# Reshaping a nanobody against a Lachnospiraceae nucleotidyltransferase domain protein

Target, a nucleotidyltransferase domain protein from Lachnospiraceae: MAKNKKDIEEKNSVPVTIKMLLDQYTEILRKIYGSHLKTVILYGSYARGDYKADSDIDIMILLDLSDIDIKQYRHELSEETFDFNMDHDLDIKPIAKSQQHFQNWVDVYPFYANVKREGVKLFDAV

Starting nanobody, numbered sequentially rather than by an antibody scheme: QVQLQESGGGLVQAGGSLRVSCAASGRTSSILAMAWFRQAPGKEREFLAAMLRDGTPEYGDSVRGRFTISRDYAKNSVDLQLDGLRPEDTAVYYCAAEVDDDDDDYIDLEEYWGQGTQVTVSS

Predicted complex (target, then binder):
């Protein structure tokens, strides 16, 4: 008998298997972006611990590129993310954004402020 | 697309005041926030103030109490009143907008910048 989805909403730590898969996904991102990859942040319900079985896995990717240049990678990111999601039965939703753009608005725009406040860094270049 | 045009810069003596304005055109209904920044020669760009779509103002620490952001609905502009100006306030003042694109299923925020307006404060 399936459990009620609301019972899963209670604040749970990220399952170990999901964390291991997100580390693998982060390595894919490092292959796509190389040295341009600066920060990978898990945010949303998985970062807060109130995810449900059908929740998206929300990922912010911060790059030392302009937003225009980032668009040149969109097909590769989309293909790799689609394949990874299908292989592992996940629903990762990445957003790739200029690090400088994020920093310009992080203290002002509520969405970015929430990512900063609740986010868990999966990768952080020195 | 959104276009931003600053106006109101100029030369003013220390202790004086100036009002800079940012008029937005194009797909202005997609604007989520408008903000003022400045950049002095040899310095990093500095956040001054922002106006969210709901009318909420935000201020940078360095200018709190001296600068006031407001919206002029008649001109469809976001203005920054610069009071108590000092020589160190000399900079190019830039307007910027954070914009949601047309894709309802995708959060893809874009920033747009004006050309900037020079403010020079003489001692």
């Amino acid at each position: 008998m399936a459990k009620n989805k609301k019972d899963i909403e209670e604040k749970n730590s990220v399952p170990v298997t999901i964390k291991m898969l997100l580390d693998q996904y982060t390595e894919i991102l490092r292959k796509i972006y190389g040295s341009h990859l600066k920060t990978v942040i898990l945010y949303g319900s998985y970062a807060r611990g109130d995810y449900k079985a059908d929740s998206d896995i929300d990922i912010m990717i911060l790059l030392d590129l302009s937003d225009i240049d980032i668009k040149q990678y969109r097909h590769e990111l989309s293909e790799e993310t689609f394949d990874f999601n299908m292989d592992h039965d996940l629903d990762i939703k990445p957003i790739a954004k200029s690090q400088q753009h994020f920093q310009n608005w992080v203290d002002v725009y509520p969405f970015y402020a929430n990512v900063k406040r609740e986010g868990v860094k999966l990768f952080d270049a020195v | 697309q959104v276009q931003l045009q600053e106006s109101g810069g100029g030369l003013v003596q220390a202790g004086g005041s100036l009002r800079v304005s940012c008029a937005a055109s194009g797909r202005t209904s997609s604007i989520l926030a408008m903000a003022w920044f400045r950049q002095a020669p040899g310095k990093e760009r500095e956040f001054l103030a922002a106006m969210l779509r709901d009318g909420t103002p935000e201020y940078g620490d360095s200018v709190r109490g001296r600068f006031t952001i407001s919206r002029d609905y008649a001109k469809n502009s976001v203005d920054l009143q610069l009071d108590g100006l000092r020589p160190e306030d000399t900079a190019v003042y830039y307007c910027a907008a954070e914009v949601d694109d047309d894709d309802d299923d995708y959060i893809d925020l874009e920033e747009y910048w004006g050309q900037g307006t020079q403010v020079t404060v003489s001692s």

All structures and binding effects here come from computation, and none is measured.

## CDR3 and the target's helices

Problem: The binder's I107, in CDR3, rests against target I95 and F111. Is the I107Y mutant predicted to bind worse?

Solution: No, about equally. Tyrosine meets the same two residues, so its ring apparently adds little. The starting design remains the parent, the design on which the next mutant is built.

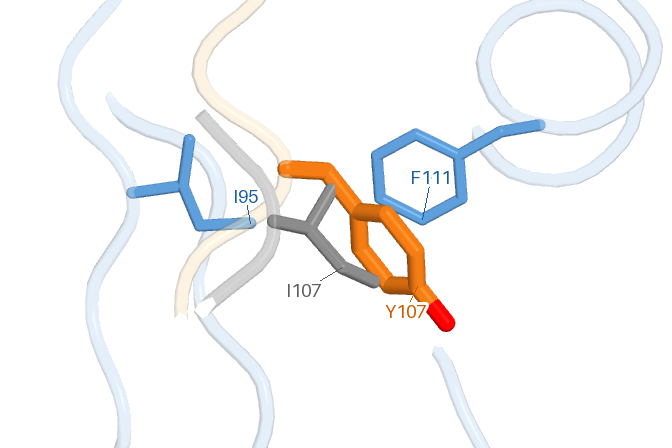
I107Y beside target I95 and F111, with the old side chain gray, the new one orange and target residues blue. Dashes in these pictures mark polar contacts in a single prediction; the text goes by what most predictions agree on, which may be fewer bonds.

Problem: The binder's Y106 has no steady target contact, while I107 touches target I95 and F111. Y106P+I107G: keep or toss?

Solution: Keep; predicted binding improves, and this becomes the parent. P106 lies against target F111 and makes a backbone hydrogen bond to target Y109. G107 makes one to target Y112, and binder D105 reaches target I95. Rigid proline beside flexible glycine may help the loop turn, though neither swap can be credited alone.

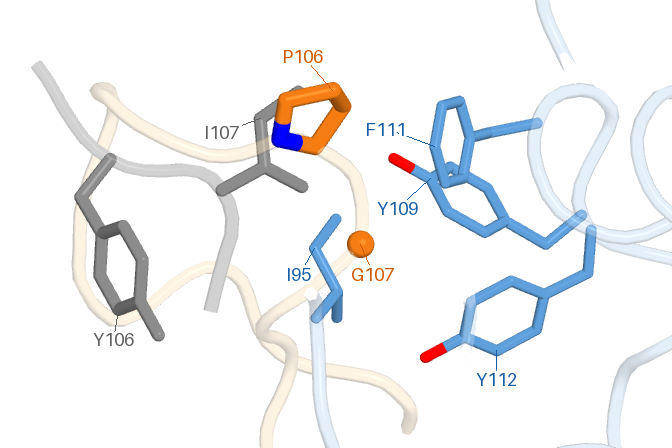
Y106P+I107G near target I95, Y109, F111 and Y112, with the old binder laid onto the new pose.

Problem: The binder's E111, in CDR3, touches target H101 and hydrogen-bonds to target N104, but sits near the like charge of target D67. Would ordering E111S give us a better binder?

Solution: No, one predicted to be far worse, so the parent stays. The mutant cannot be placed reliably on the target. Serine is probably too short to replace glutamate's contacts, which seem to outweigh any repulsion.

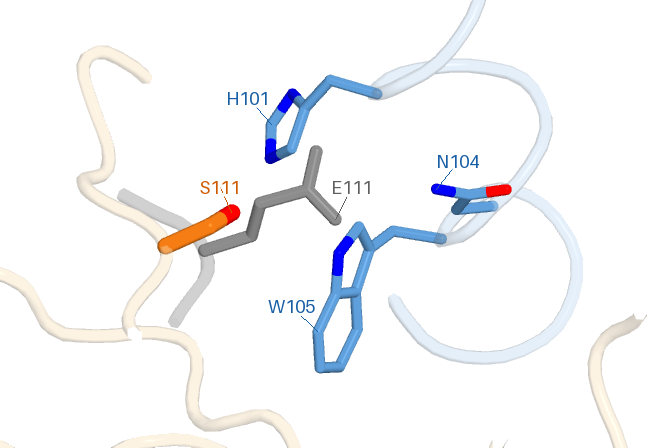
E111S with target H101, N104 and W105.

## Around target H101 and Y109

Problem: In CDR3, binder E98 hydrogen-bonds to target H101 and touches both it and W105, while G107's backbone bonds to target Y112. If E98L+G107D were the only difference from the parent, would binding remain the same?

Solution: Yes, in the prediction it roughly would, and the parent stands. L98 lies against target W105 and Y109, binder D107's backbone bonds to target K97, and binder E111 gains a hydrogen bond to target H101. However, binder D105 leaves target I95, P106 loses its backbone bond, and binder D108 loses a salt bridge to target K97. Gains and losses may cancel.

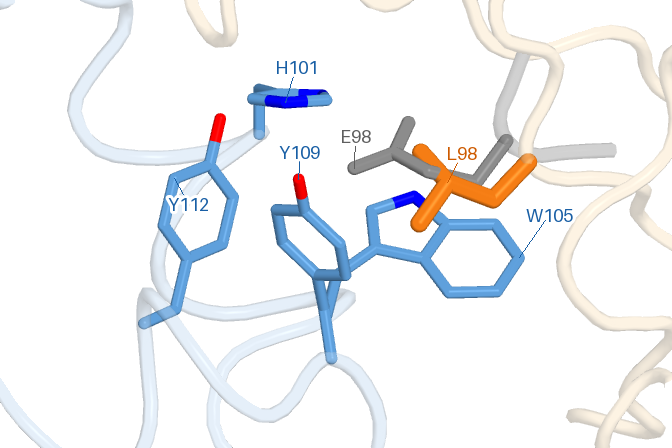
E98L with target H101, W105, Y109 and Y112.

Problem: The binder's L32, in CDR1, touches target Y109, and P106 contacts target Y109 and F111. Is L32Y+P106T expected to bind worse?

Solution: Yes, worse, so both swaps are dropped. Y32 still touches target Y109, but T106 finds no lasting partner. Binder D105 and G107 also lose their contacts, although binder W113 reaches target N104. Removing proline may loosen the loop, but the tyrosine could share the blame.

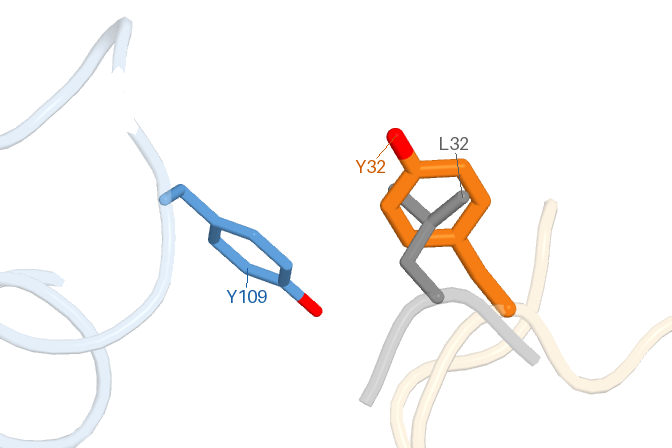
L32Y beside target Y109.

Problem: The binder's E58, in CDR2, has no consistent target contact, and E98 meets target H101 and W105. E58V+E98L: keep or toss?

Solution: Keep; computed binding improves, giving a new parent. V58 only grazes target D107. L98 settles against target W105 and Y109, while binder E111 hydrogen-bonds to target H101 and leans on W105. Binder D105's contact and the backbone bonds from P106 and G107 to target Y109 and Y112 disappear.

Leucine plausibly suits the aromatic rings, and valine removes a negative charge near an aspartate. Since E98L gives no gain when paired with G107D, we cannot assign this one to leucine alone.

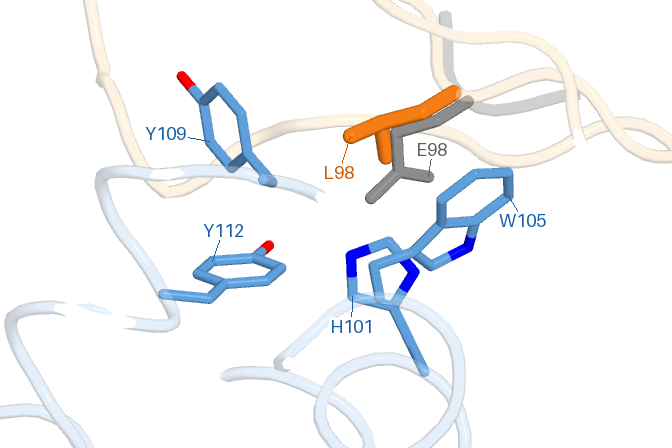
E98L with target H101, W105, Y109 and Y112.

Problem: The binder's L109, in CDR3, touches target Y109 and makes a backbone hydrogen bond to target K97. Would ordering L109S give us a better binder?

Solution: No, an equivalent one by prediction, so leucine stays. Serine keeps the backbone bond and trades the ring contact for hydrogen bonds to target H101 and Y112, apparently an even exchange.

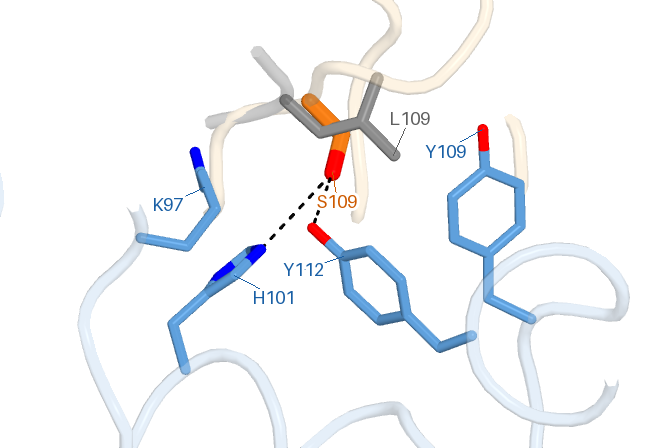
L109S with target K97, H101, Y109 and Y112.

## Facing target W105

Problem: The binder's A35, in CDR1, sits against target W105, which A97 in CDR3 just brushes. If A35V+A97L were the only difference, would binding remain the same?

Solution: No, it is predicted to fall sharply, and we discard the pair. V35 touches target W105 and V108, L97 still hardly reaches W105, and binder E111 comes near the like charge of target D67. Extra bulk may crowd a snug site, though either swap could be responsible.

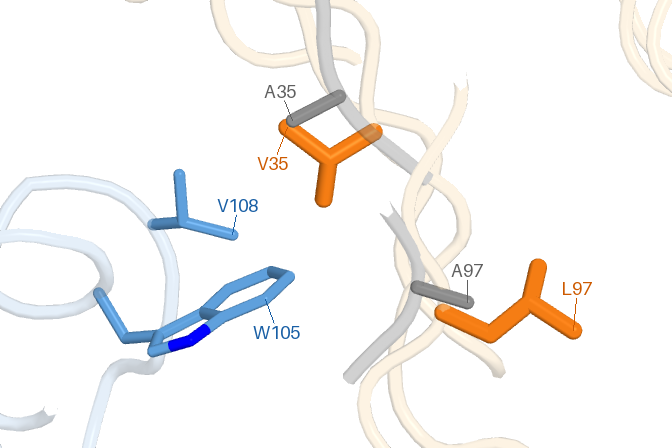
A35V+A97L with target W105 and V108.

Problem: The binder's L98 lies against target W105 and Y109, and P106 now touches target I95 and F111. Is L98N+P106S predicted to bind worse?

Solution: Yes, far worse; the parent stays. N98 keeps both ring contacts and adds hydrogen bonds to target H101 and Y109. Yet S106 has no steady partner, and binder E111 loses its bond to H101 and its contact with W105. Asparagine may compete with E111, serine may slacken the loop, or both.

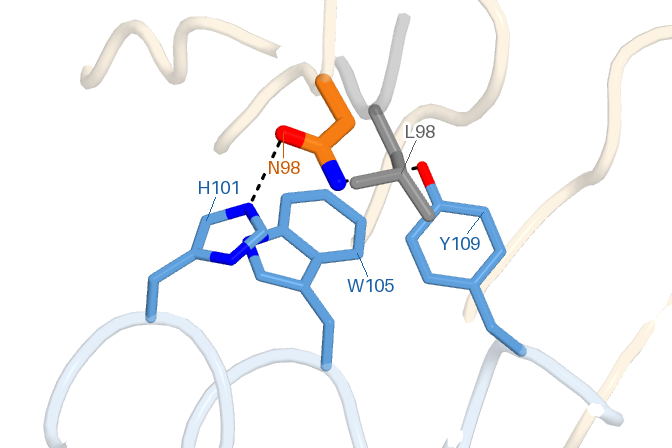
L98N with target H101, W105 and Y109.

Problem: The binder's A97 makes only glancing contact with target W105. A97F: keep or toss?

Solution: Toss; modelled binding worsens. Phenylalanine touches W105 just as lightly, while binder E110 gains a salt bridge to target K71 and binder W113 meets target N104. These contacts do not explain the decline. Perhaps a bulky residue disturbs the base of CDR3, which would also fit the mutant carrying A97L.

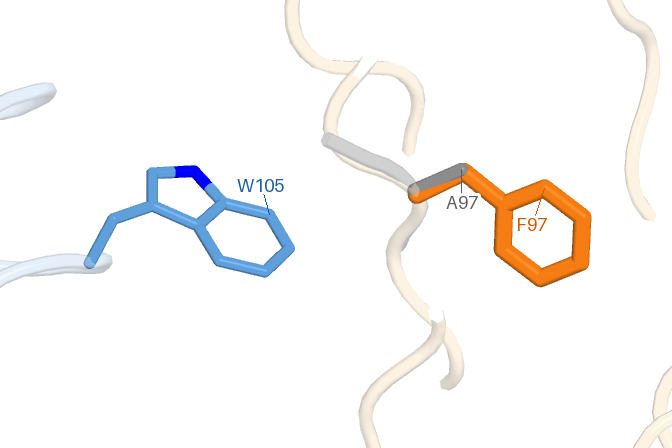
A97F beside target W105.

Problem: The binder's L98 spans target W105 and Y109. Would ordering L98P give us a better binder?

Solution: No, it is expected to be worse, so we keep leucine. P98 reaches only W105. Binder F37 and L109 also come to touch that ring, but binder A50 leaves target V108, and L109 loses its backbone bond to target K97. Proline's short reach and constrained backbone probably disturb the loop's seating.

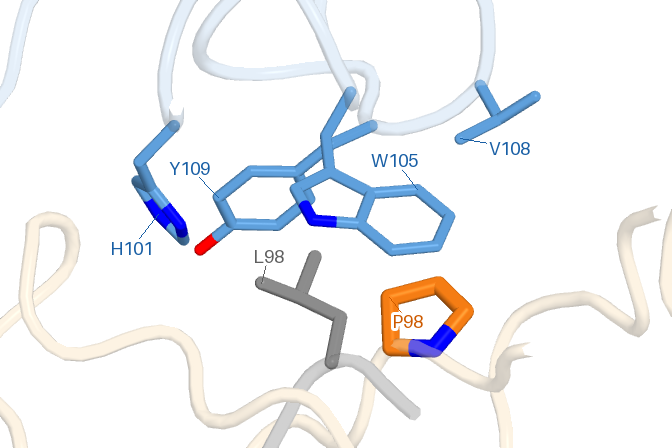
L98P with target H101, W105, V108 and Y109.

## Beside target K97

Problem: The binder's D108, in CDR3, has no stable target contact in this parent. If D108A were the only difference, would binding remain the same?

Solution: Yes, predicted binding is about unchanged, and so we leave the parent alone. Alanine skims target K97, and binder E110 forms a salt bridge to target K71. The charge at 108 seems dispensable.

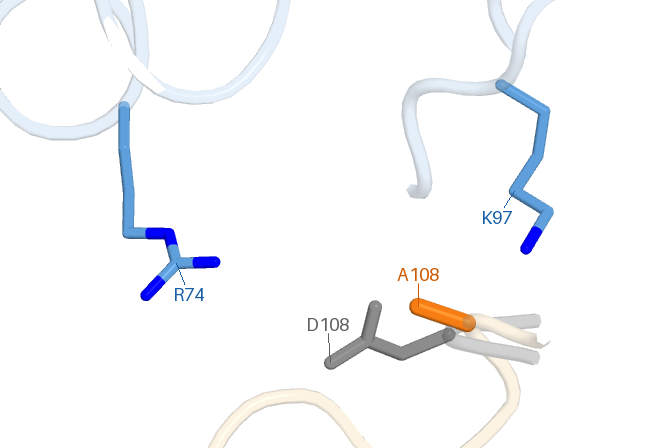
D108A with target R74 and K97.

Problem: Consider again binder L98, against target W105 and Y109. Is L98R computed to bind worse?

Solution: Yes, far worse, and it is discarded. Arginine touches target H101 and W105 and hydrogen-bonds to H101 and Y112, but brings its positive charge near target K97. The binder shifts: its D101, D103 and D105 pick up contacts with target K71 or R74, while its L109 loses both target K97 and Y109. Repulsion and arginine's length are the likely causes.

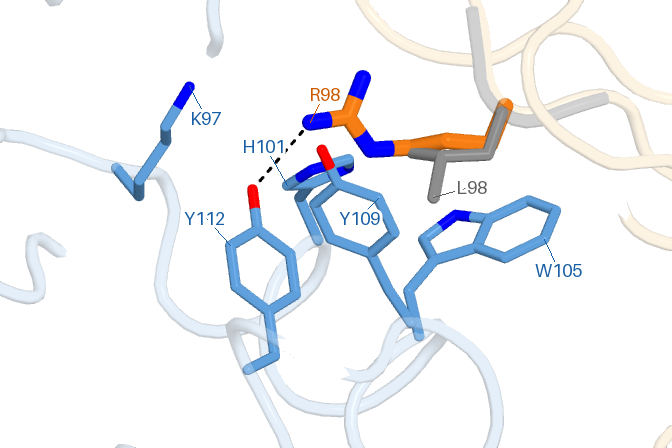
L98R with target K97, H101, W105, Y109 and Y112.

Problem: The binder's L109 bonds through its backbone to target K97 and rests on target Y109. L109V: keep or toss?

Solution: Keep; predicted binding improves, and this is the new parent. Valine preserves both contacts, and binder P106 regains its backbone bond to target Y109. The branch near valine's backbone may steady the loop.

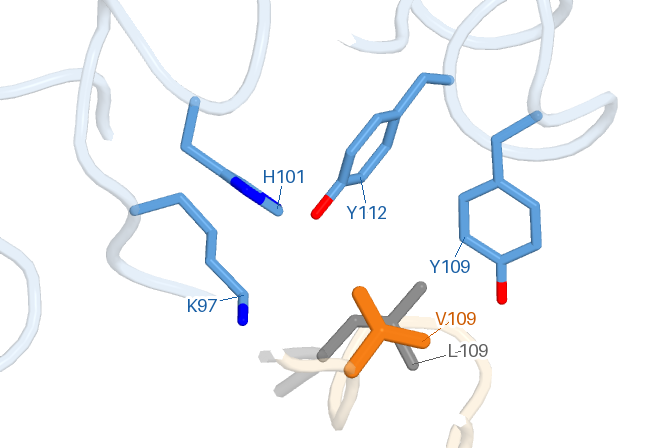
L109V with target K97, H101, Y109 and Y112.

Problem: The binder's V109 holds those same contacts with target K97 and Y109. Would ordering V109Y give us a better binder?

Solution: No, a comparable one in the prediction, so valine stays. Tyrosine keeps both contacts and adds target F111 and Y112, while binder D108 forms a salt bridge to target K97. But binder P106 and G107 lose their backbone bonds to target Y109 and K97, respectively, which may offset the broader packing.

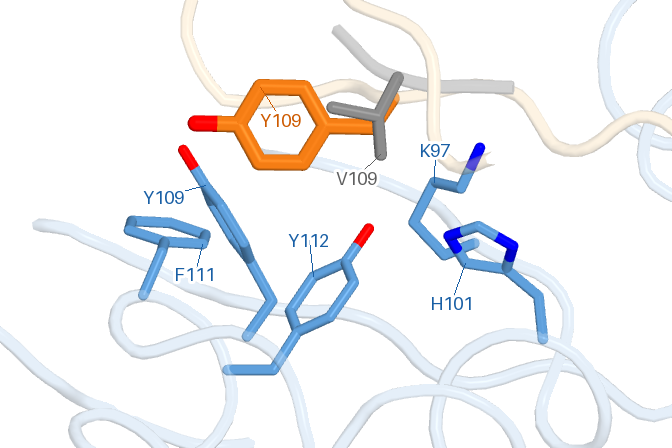
V109Y with target K97, H101, Y109, F111 and Y112.

## The whole interface

The best design carries E58V+E98L+Y106P+I107G+L109V and is predicted, with a confidently modelled interface, to bind far better than the start: QVQLQESGGGLVQAGGSLRVSCAASGRTSSILAMAWFRQAPGKEREFLAAMLRDGTPVYGDSVRGRFTISRDYAKNSVDLQLDGLRPEDTAVYYCAALVDDDDDDPGDVEEYWGQGTQVTVSS

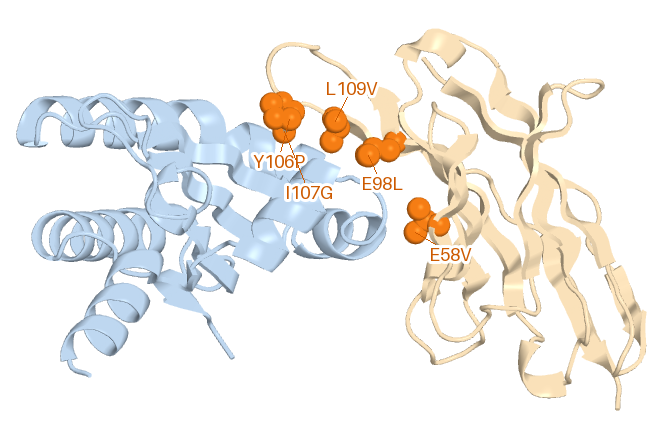
The final complex, with the target pale blue, the binder pale orange and side chains that differ from the start as orange spheres.

The predictions favor nonpolar cover for the target's helix and adjoining loop. Binder A35, A96 and L98 meet target W105; binder F47, A50 and L52 meet target V108; and binder L32 and L98 meet target Y109. They also favor glutamate at binder 111, long enough to hydrogen-bond to target H101, N104 and W105.

In CDR3, the favored P106 and G107 join V109 in backbone bonds to target Y109 and K97. Binder position 109 accepts varied side chains, with valine and tyrosine faring best, and 108 needs no charge. V58 belongs to an improving pair, but its own contribution is unresolved.

The predictions argue against shortening binder E111, enlarging A97, or placing arginine or proline at 98. Enlarging binder A35 or L32, putting asparagine at 98 and replacing P106 are suspect too, although each appears only alongside another swap.